# Reading the interface between a nanobody and a HicB antitoxin

Let's begin with the surface that the binder covers. It belongs to a HicB family antitoxin of a type II toxin-antitoxin system from Alphaproteobacteria, and our sequence may be just one domain of that protein. A short loop runs into a strand, and beside them lies a helix, presenting a mix of acidic, greasy and aromatic side chains. Every structure and outcome here is computed, with no measured affinity behind any of them.

Here is the target: MKIEYAAKFAADEDGRIVVTFRDFPEAVTDGADMDEARKEAVDLLDSTLMFRMRYREDIPAPSKSHKGEELVVPDASVAVKIALYIAMRRGNITAAELSRRLGVDNREIQRILNPHHATKTERMDKAIKATGSRAIIELQPA

And here is the starting binder, a nanobody of 112 residues: EVQLVESGGGLVQAGGSLRLSCVASGIIVEEDEMAWYRQPPGNERDWVATIKGRVKLLADSVKGRFTVSRDNAKNTLYLQMNSLEPEDTATYYCWDADNDIWGQGTLVTVSS

Predicted complex (target, then binder):
């Protein structure tokens, strides 16, 4: 599963570019032009994903992009938190079970599962592996 | 003293509109994550909308009918409510997530 989602860009009557995601009906932002709107699309996706993780909402599999939509990738720090969250939901793995697998106490597992907490990449990789999953990193041209 | 004060609630007919305000005093909320919640009579408090910078998140039940905005010069958060339905009847609360501060609420009653 790739953590990337199609964003719709549409000019409004004031000339701003409105950004929405079909996979996340709650989410909206805008930018003054396409360059700003693309940056805002990343912030919107990051915030939406973290909100859904915080409130234990489902993260849908990405829909295929439609004509005129652009694929948006969340910031890497958000992506690794969301990858862990998705892996735990797929495996029906609780915070308590993950804590046991990692050998960490309750305070540490809550930090790992907090999308706003800066957890070191090594710790996140171990946590993802403890779910029975592994993260694959792919470089694509900007 | 730090406080959030909601206003703009009242009685409105179904299909009508209201604009709620949340005025912050004692703090500057421009950079904060701010939210609207509502509590229907006899029920739990439900999330309605969140705003941080230009990012807006809206509950599915209000999307297309409600919008959230802010006026930073007035240190004020707004909730524009259109196409109101009886199920929108609730006490509406403003929340500053960064400081964990709640307003006292404003009652919205939508008659059929």
């Amino acid at each position: 599963m790739k953590i990337e989602y199609a964003a719709k860009f549409a000019a409004d009557e004031d000339g701003r570019i409105v950004v929405t995601f079909r996979d996340f009906p709650e989410a909206v932002t805008d930018g003054a032009d396409m360059d700003e709107a693309r940056k805002e699309a990343v912030d919107l996706l990051d915030s939406t994903l973290m909100f859904r993780m915080r409130y234990r909402e489902d993260i849908p599999a990405p829909s295929k992009s439609h004509k005129g939509e652009e694929l948006v990738v969340p910031d890497a720090s958000v992506a690794v938190k969301i990858a862990l969250y998705i892996a735990m939901r797929r495996g029906n793995i609780t915070a308590a079970e993950l804590s046991r697998r990692l050998g960490v106490d309750n305070r540490e597992i809550q930090r790992i599962l907090n999308p706003h907490h800066a957890t070191k990449t090594e710790r996140m990789d171990k946590a993802i592996k403890a779910t029975g999953s592994r993260a694959i990193i792919e470089l694509q041209p900007a | 003293e730090v406080q959030l004060v909601e206003s703009g609630g009242g009685l409105v007919q179904a299909g009508g509109s209201l604009r709620l305000s949340c005025v912050a005093s004692g703090i500057i909320v421009e950079e904060d994550e701010m939210a609207w919640y509502r509590q229907p009579p006899g029920n739990e408090r439900d999330w309605v909308a969140t705003i941080k910078g230009r990012v807006k998140l809206l509950a599915d039940s209000v999307k297309g009918r409600f919008t959230v905005s802010r006026d930073n010069a007035k240190n004020t958060l707004y909730l524009q409510m259109n196409s109101l339905e009886p199920e929108d009847t609730a006490t509406y609360y403003c929340w500053d997530a960064d400081n964990d501060i709640w307003g006292q609420g404003t009652l919205v009653t939508v008659s059929s």

We number each chain sequentially, without an antibody numbering scheme. In the starting model, the binder's CDR2 residues R54 through L58 run along the target's E26 to D30, with V55 and L57 reaching to the helix. Further along that helix, the binder's W47 rests on the target's F51, its Y37 hydrogen-bonds to the target's Y55, and its E33 forms a salt bridge with the target's own R54. The binder's K63 meets the target's P25.

Mutations are always in the binder. Each variant is built on, and compared with, the best design so far, which we call the current lead.

## R54L and K56H

It seems that R54L and K56H, placed together in the starting design, are very unfavorable to predicted binding. In the current lead, the binder's R54 forms a salt bridge with the target's D30 and a backbone hydrogen bond to T29, despite lying near the positive R16. The binder's K56 pairs its backbone with the target's V28 and leans against it.

The variant has no reliable placement on the target. Removing positive charge beside an acidic surface is a plausible cause, but we cannot divide the blame between the mutations. We keep the starting design.

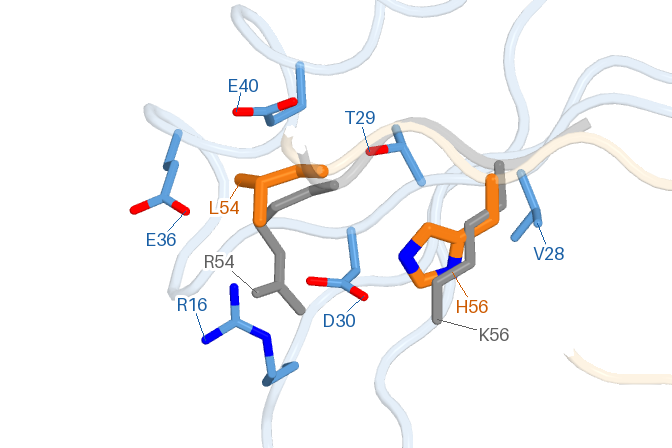
R54L and K56H, laid onto the earlier design's pose near the target's R16, V28, T29 and D30, with old side chains in gray, new ones in orange and target residues in blue. In every panel, a dashed line is a polar contact in that particular model; the text counts only contacts that most of the models share.

## L58Y

With L58Y installed, the nanobody is predicted to be a far superior binder. The leucine at this CDR2 position makes a backbone-to-backbone hydrogen bond with the target's E26. Tyrosine keeps that bond and also lies against the target's V28. A broad ring can cover nonpolar surface that leucine misses, which probably explains the gain. This variant becomes the current lead.

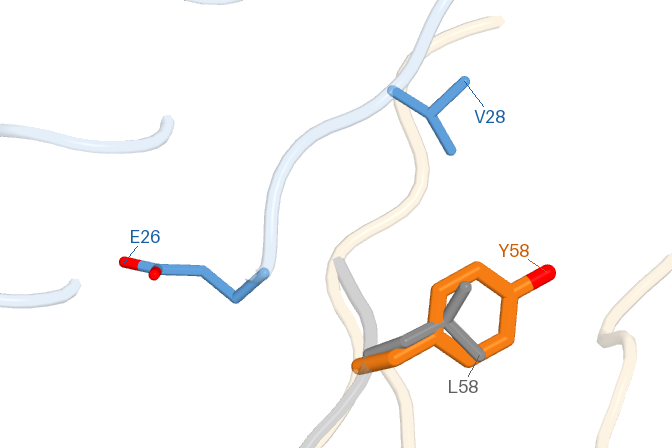
L58Y beside the target's E26 and V28.

## K56L

The K56L variant is predicted to engage the target less strongly than the current lead does. In the Y58 background, the binder's K56 has only its backbone bond to the target's V28. Leucine preserves it and adds side-chain contact with that valine.

So the contacts alone don't explain the loss. Perhaps the positive charge is useful near the acidic target even without a salt bridge. Lysine stays.

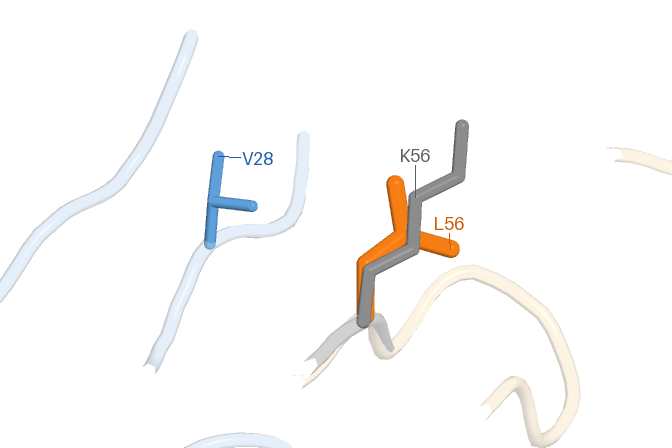
K56L beside the target's V28.

## K56R and D98N

Predicted binding after K56R and D98N is better than that of the current lead. Arginine retains the backbone bond to the target's V28, touches its side chain, and forms a salt bridge with the target's D30 that lysine does not make. The binder's position 98, in CDR3, has no persistent contact with the target as either aspartate or asparagine.

The salt bridge is the tempting explanation, but D98N also removes a negative charge, and neither mutation is tested alone. We carry both forward.

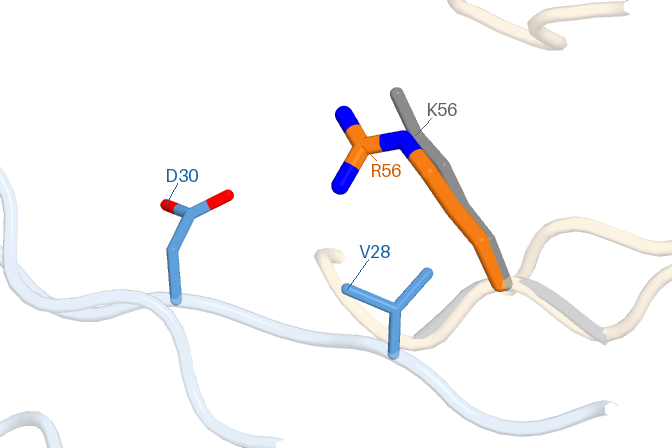
K56R beside the target's V28 and D30.

## L57V

Relative to the current lead, L57V is predicted to bind much worse. The binder's L57 reaches between the target's strand and helix, touching A27, T48 and F51. Valine still meets F51 and touches E26, but it loses A27 and T48. The binder's T50 now settles against F51, without rescuing the variant.

Valine is a carbon shorter and branches next to the backbone, so it probably leaves this recess underfilled. We keep leucine.

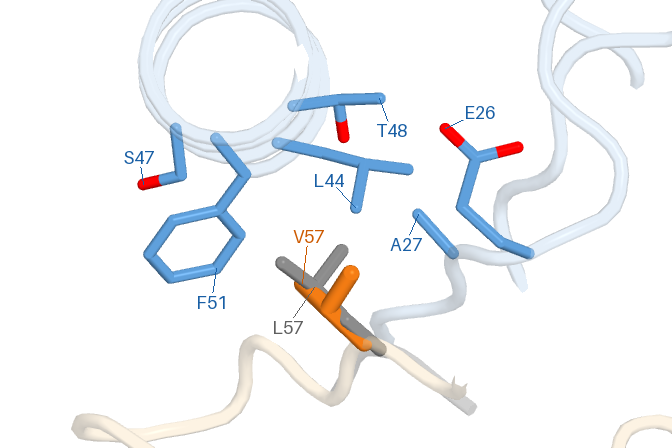
L57V among the target's E26, A27, T48 and F51.

## R54E

Now, when it comes to R54E, predicted binding gets much worse. The binder's arginine lies against the target's D30, forms a salt bridge with it and makes a backbone hydrogen bond to T29. With glutamate, the model finds no convincing way to dock.

You might expect an acid to welcome the target's nearby R16. But the target also has D30, E36 and E40 here, and their repulsion probably dominates. The current lead stands.

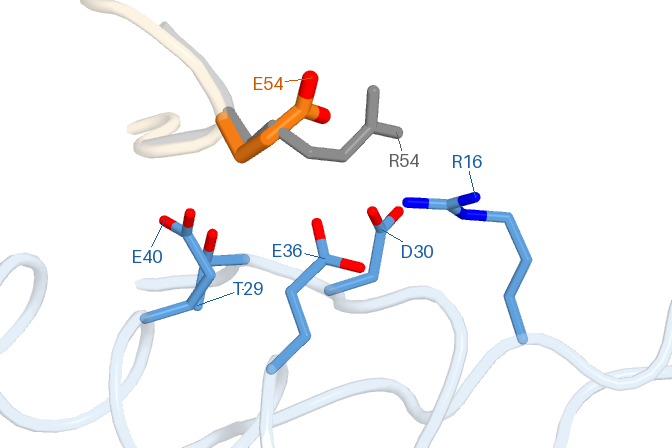
R54E near the target's R16, T29, D30, E36 and E40.

## T50V

It seems that T50V, placed in the current lead, is favorable to predicted binding. Threonine at this CDR2 position only grazes the target's F51, whereas valine sits firmly against it. Elsewhere, the binder's R54 gains contact with the target's E40.

Valine has nearly the shape of threonine, with a methyl in place of the hydroxyl, and that greasier surface likely suits the phenyl ring. T50V joins L58Y, K56R and D98N in the current lead.

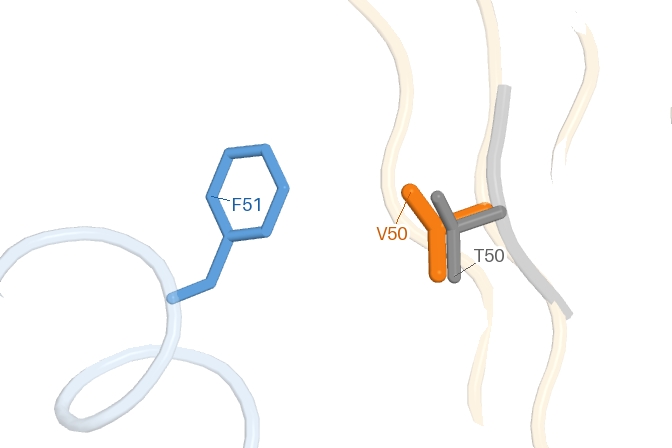
T50V beside the target's F51.

## L57V and Y58F

With L57V and Y58F installed, the nanobody is expected to be a far inferior binder. Valine again loses the target's A27 and T48. Phenylalanine keeps the backbone bond to the target's E26 but drops tyrosine's contact with V28. The binder's W47 gains the target's Y55, while its R54 leaves the target's E40.

L57V alone already carries a large predicted penalty, so we learn little about the tyrosine hydroxyl. Neither mutation is kept.

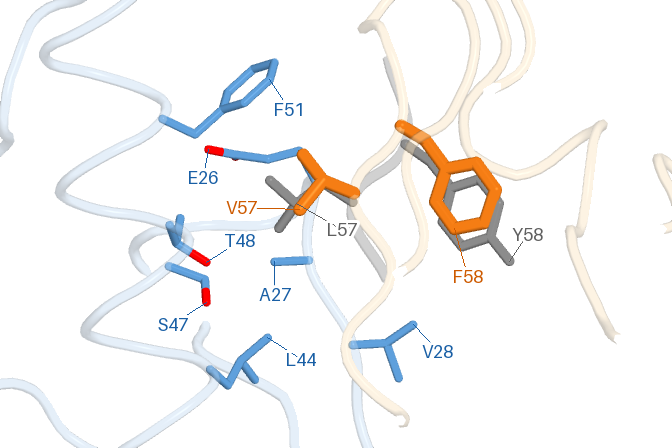
L57V and Y58F with the target's E26, A27, V28, T48 and F51.

## R56Y and Y58N

The variant with R56Y and Y58N is predicted to engage the target far less strongly than the current lead does. It gives up the arginine that pairs with the target's D30 and the ring that covers V28, and no dependable complex emerges.

Both replacements could in principle make the same backbone bonds, so the side chains probably help hold this segment in place. Their separate effects are unknown, and we keep the current lead.

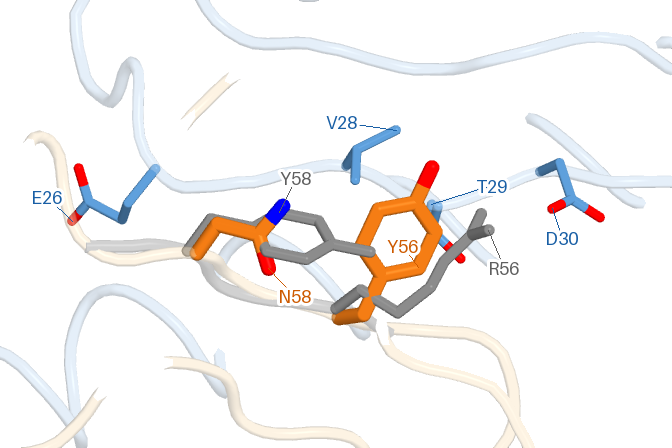
R56Y and Y58N, laid onto the earlier design's pose along the target's E26, V28, T29 and D30.

## R56T and Y58R

Predicted binding after R56T and Y58R is much worse than that of the current lead. Here the backbone bonds to the target's V28 and E26 survive. But the short, neutral threonine loses the salt bridge to D30, and the arginine at 58 does not cover V28. The binder's W47 picks up the target's Y55.

Notice that the net charge is unchanged, which suggests that it matters where the arginine sits. We set both mutations aside.

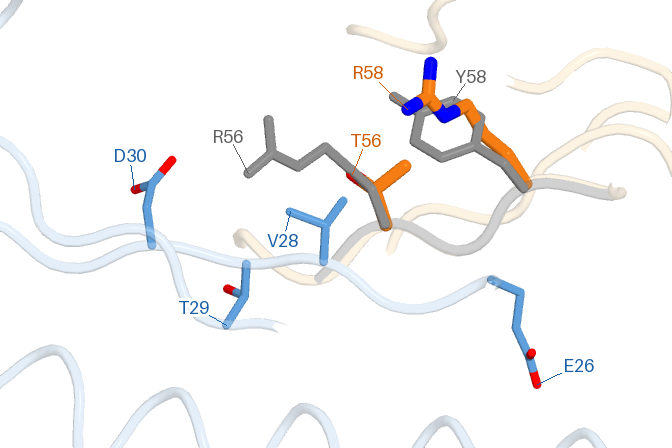
R56T and Y58R along the target's E26, V28, T29 and D30.

## V55L and L57I

Relative to the current lead, the pair V55L and L57I is expected to bind much worse. Leucine at 55 keeps valine's contacts with the target's D43 and L44, and adds S47 and a backbone hydrogen bond to T29. Isoleucine at 57 touches the target's E26, S47 and F51 but loses A27 and T48. The binder's Y58 also slips off the target's V28, while its W47 gains the target's Y55.

Isoleucine branches early, like valine, and loses the same partners. That points to shape at 57, although V55L may contribute. The current lead stays.

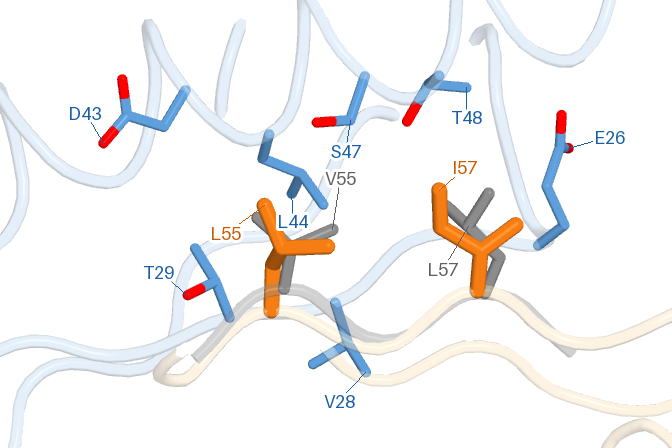
V55L and L57I among the target's E26, V28, T29, D43, L44, S47 and T48.

## R54K and Y58R

Now, when it comes to R54K and Y58R, predicted binding gets worse. Lysine at 54 retains the target's T29 and E40 and remains near R16. It trades arginine's salt bridge and hydrogen bond to D30 for a salt bridge with E36. Arginine at 58 keeps the backbone pairing with the target's E26, adds a hydrogen bond to that backbone, and this time touches V28.

Charge at 54 and contact with V28 both survive, so the particular side chains seem to matter too. Either mutation could be responsible, and we keep neither.

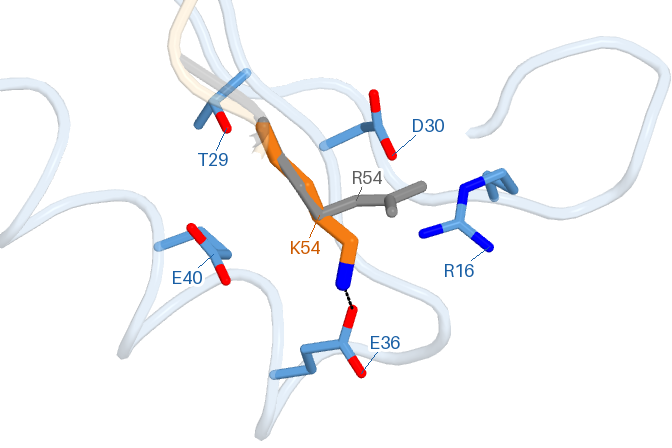
R54K near the target's R16, T29, D30, E36 and E40.

## L57F and Y58S

It seems that L57F and Y58S, placed in the current lead, are unfavorable to predicted binding. Phenylalanine retains leucine's contacts with the target's E26, A27, T48 and F51, and adds S47. Serine keeps the backbone bond to E26 but loses V28. The binder's R54 also loses the target's E40.

The penalty is milder than with valine at 57, consistent with a better filled recess. With serine alongside, though, we cannot say whether phenylalanine itself helps or hurts. The current lead is unchanged.

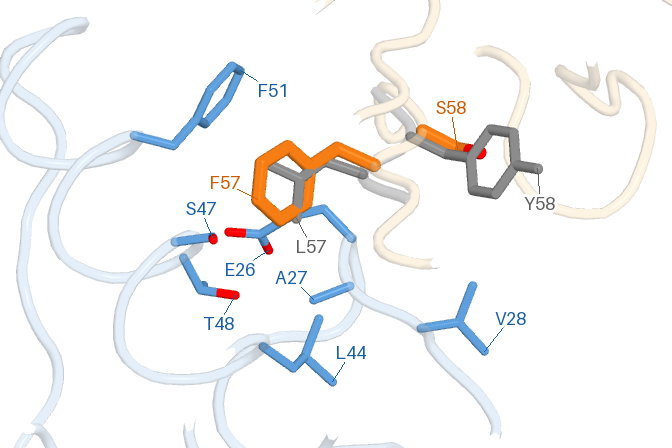
L57F and Y58S with the target's E26, A27, V28, S47, T48 and F51.

## L57R

With L57R installed, the nanobody is predicted to be a far inferior binder. Leucine's contacts with the target's E26, A27, T48 and F51 give way to an uncertain docking. Arginine has the length, but burying its charge in a largely nonpolar recess is probably costly, even with E26 nearby. Leucine remains.

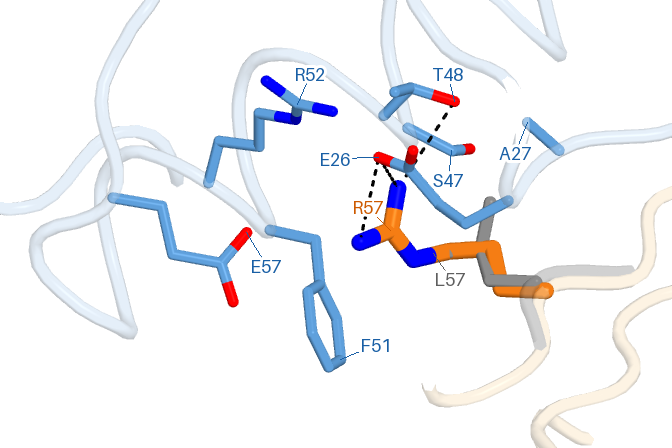
L57R near the target's E26, A27, T48 and F51.

## L57D

The L57D variant is modelled as engaging the target far less strongly than the current lead does. Again there is no trustworthy placement. Aspartate is short and strongly hydrated, and would bring a negative charge near the target's E26. Since both signs of charge fare badly, we infer that this recess prefers a hydrophobic occupant, and we keep leucine.

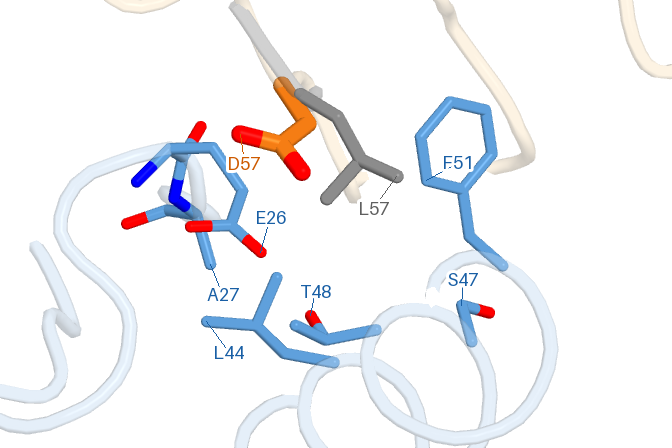
L57D, laid onto the earlier design's pose near the target's E26, A27, T48 and F51.

## R54S and R56K

Predicted binding after R54S and R56K is worse than that of the current lead. Serine keeps the backbone bond to the target's T29 but loses D30 and E40. Lysine keeps the backbone bond to V28 without bridging to D30.

The target's D30 thus loses its arginine partners, a likely reason for the decline. Yet the complex still forms in the model, so docking does not strictly require a positive charge at 54. Both arginines stay.

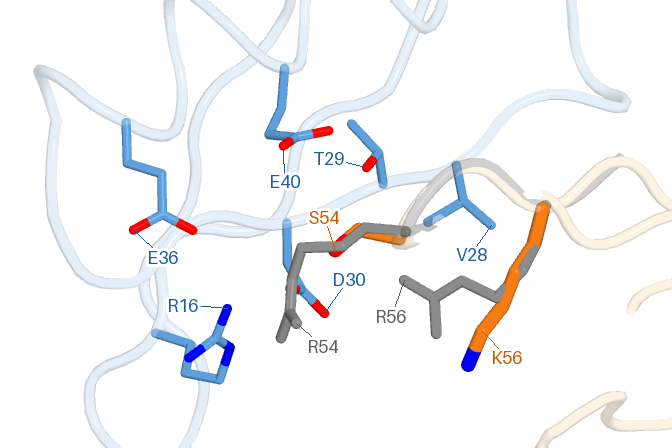
R54S and R56K near the target's V28, T29, D30 and E40.

## V50Y and Y58R

Relative to the current lead, the pair V50Y and Y58R is predicted to bind worse. Tyrosine at 50 touches the target's F51, as valine does, while arginine at 58 keeps the backbone bond to E26 and loses V28.

The surroundings shift as well. The binder's Y37 and W47 press against the target's Y55, and the binder's R54 leans on the target's D30 while leaving E40. The salt bridge from the binder's E33 to the target's R54 disappears. The bulkier ring at 50 may be nudging the interface, but its effect is not isolated. We keep the current lead.

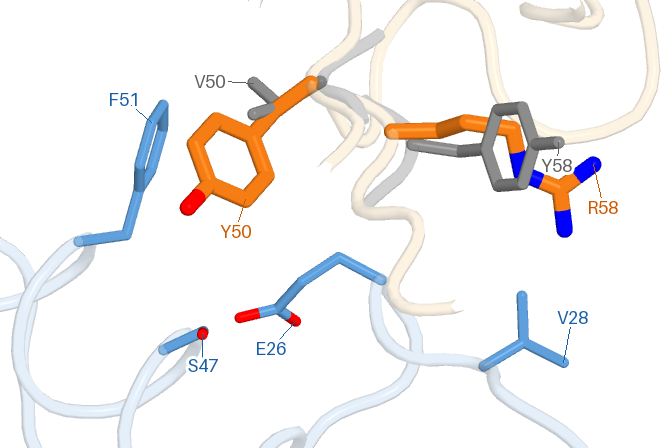
V50Y and Y58R with the target's E26, V28, S47 and F51.

## Y58L

Now, when it comes to Y58L, predicted binding gets worse. Restoring the original leucine preserves the backbone bond to the target's E26 but removes the contact with V28, and the binder's R54 loses the target's E40. This single mutation supports the idea that tyrosine contributes through its side chain, even with the other changes present. Tyrosine stays.

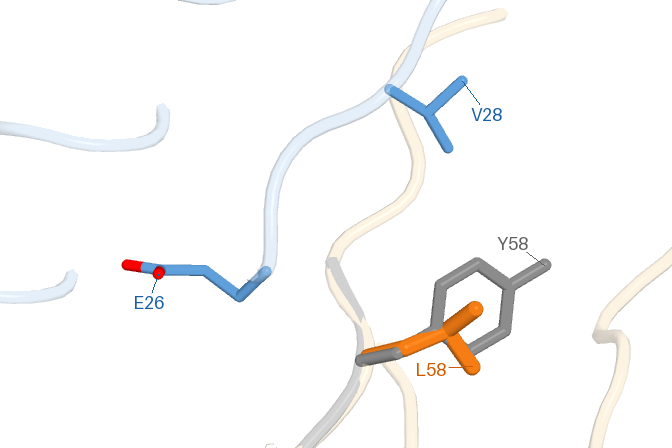
Y58L beside the target's E26 and V28.

## What this target wants from a binder

The best design overall carries T50V, K56R, L58Y and D98N. Its predicted binding is far better than that of the starting nanobody, and its interface is modelled with confidence.

Here is its sequence: EVQLVESGGGLVQAGGSLRLSCVASGIIVEEDEMAWYRQPPGNERDWVAVIKGRVRLYADSVKGRFTVSRDNAKNTLYLQMNSLEPEDTATYYCWDANNDIWGQGTLVTVSS

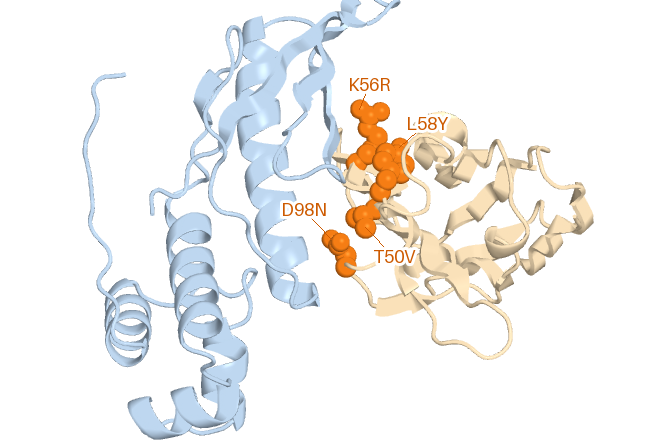
The whole final complex, with the target in pale blue, the binder in pale orange and the side chains that differ from the start as orange spheres.

The predictions favor a CDR2 whose backbone pairs with the target's E26 and V28, with side chains matched to each neighborhood. At the acidic end, they favor arginines at the binder's 54 and 56, both reaching the target's D30, although the gain from K56R is never separated from D98N. In the middle, they favor leucine at 57, filling the recess lined by the target's A27, T48 and F51. They also favor tyrosine at 58 over the target's V28, and a compact, nonpolar valine at 50 against the target's F51.

Around this core, the binder's V55 rests on the target's D43 and L44, and its E33, Y37, W47 and K63 keep their starting partners. None of these is mutated alone, so their preferences remain open.

What should we avoid? The predictions disfavor charge or early branching at 57, an acid at 54, and trading away the positive charge at 56 or the tyrosine at 58. Above all, they favor side chains of suitable shape and charge in the right places, since intact backbone bonds and extra contacts do not by themselves ensure better predicted binding.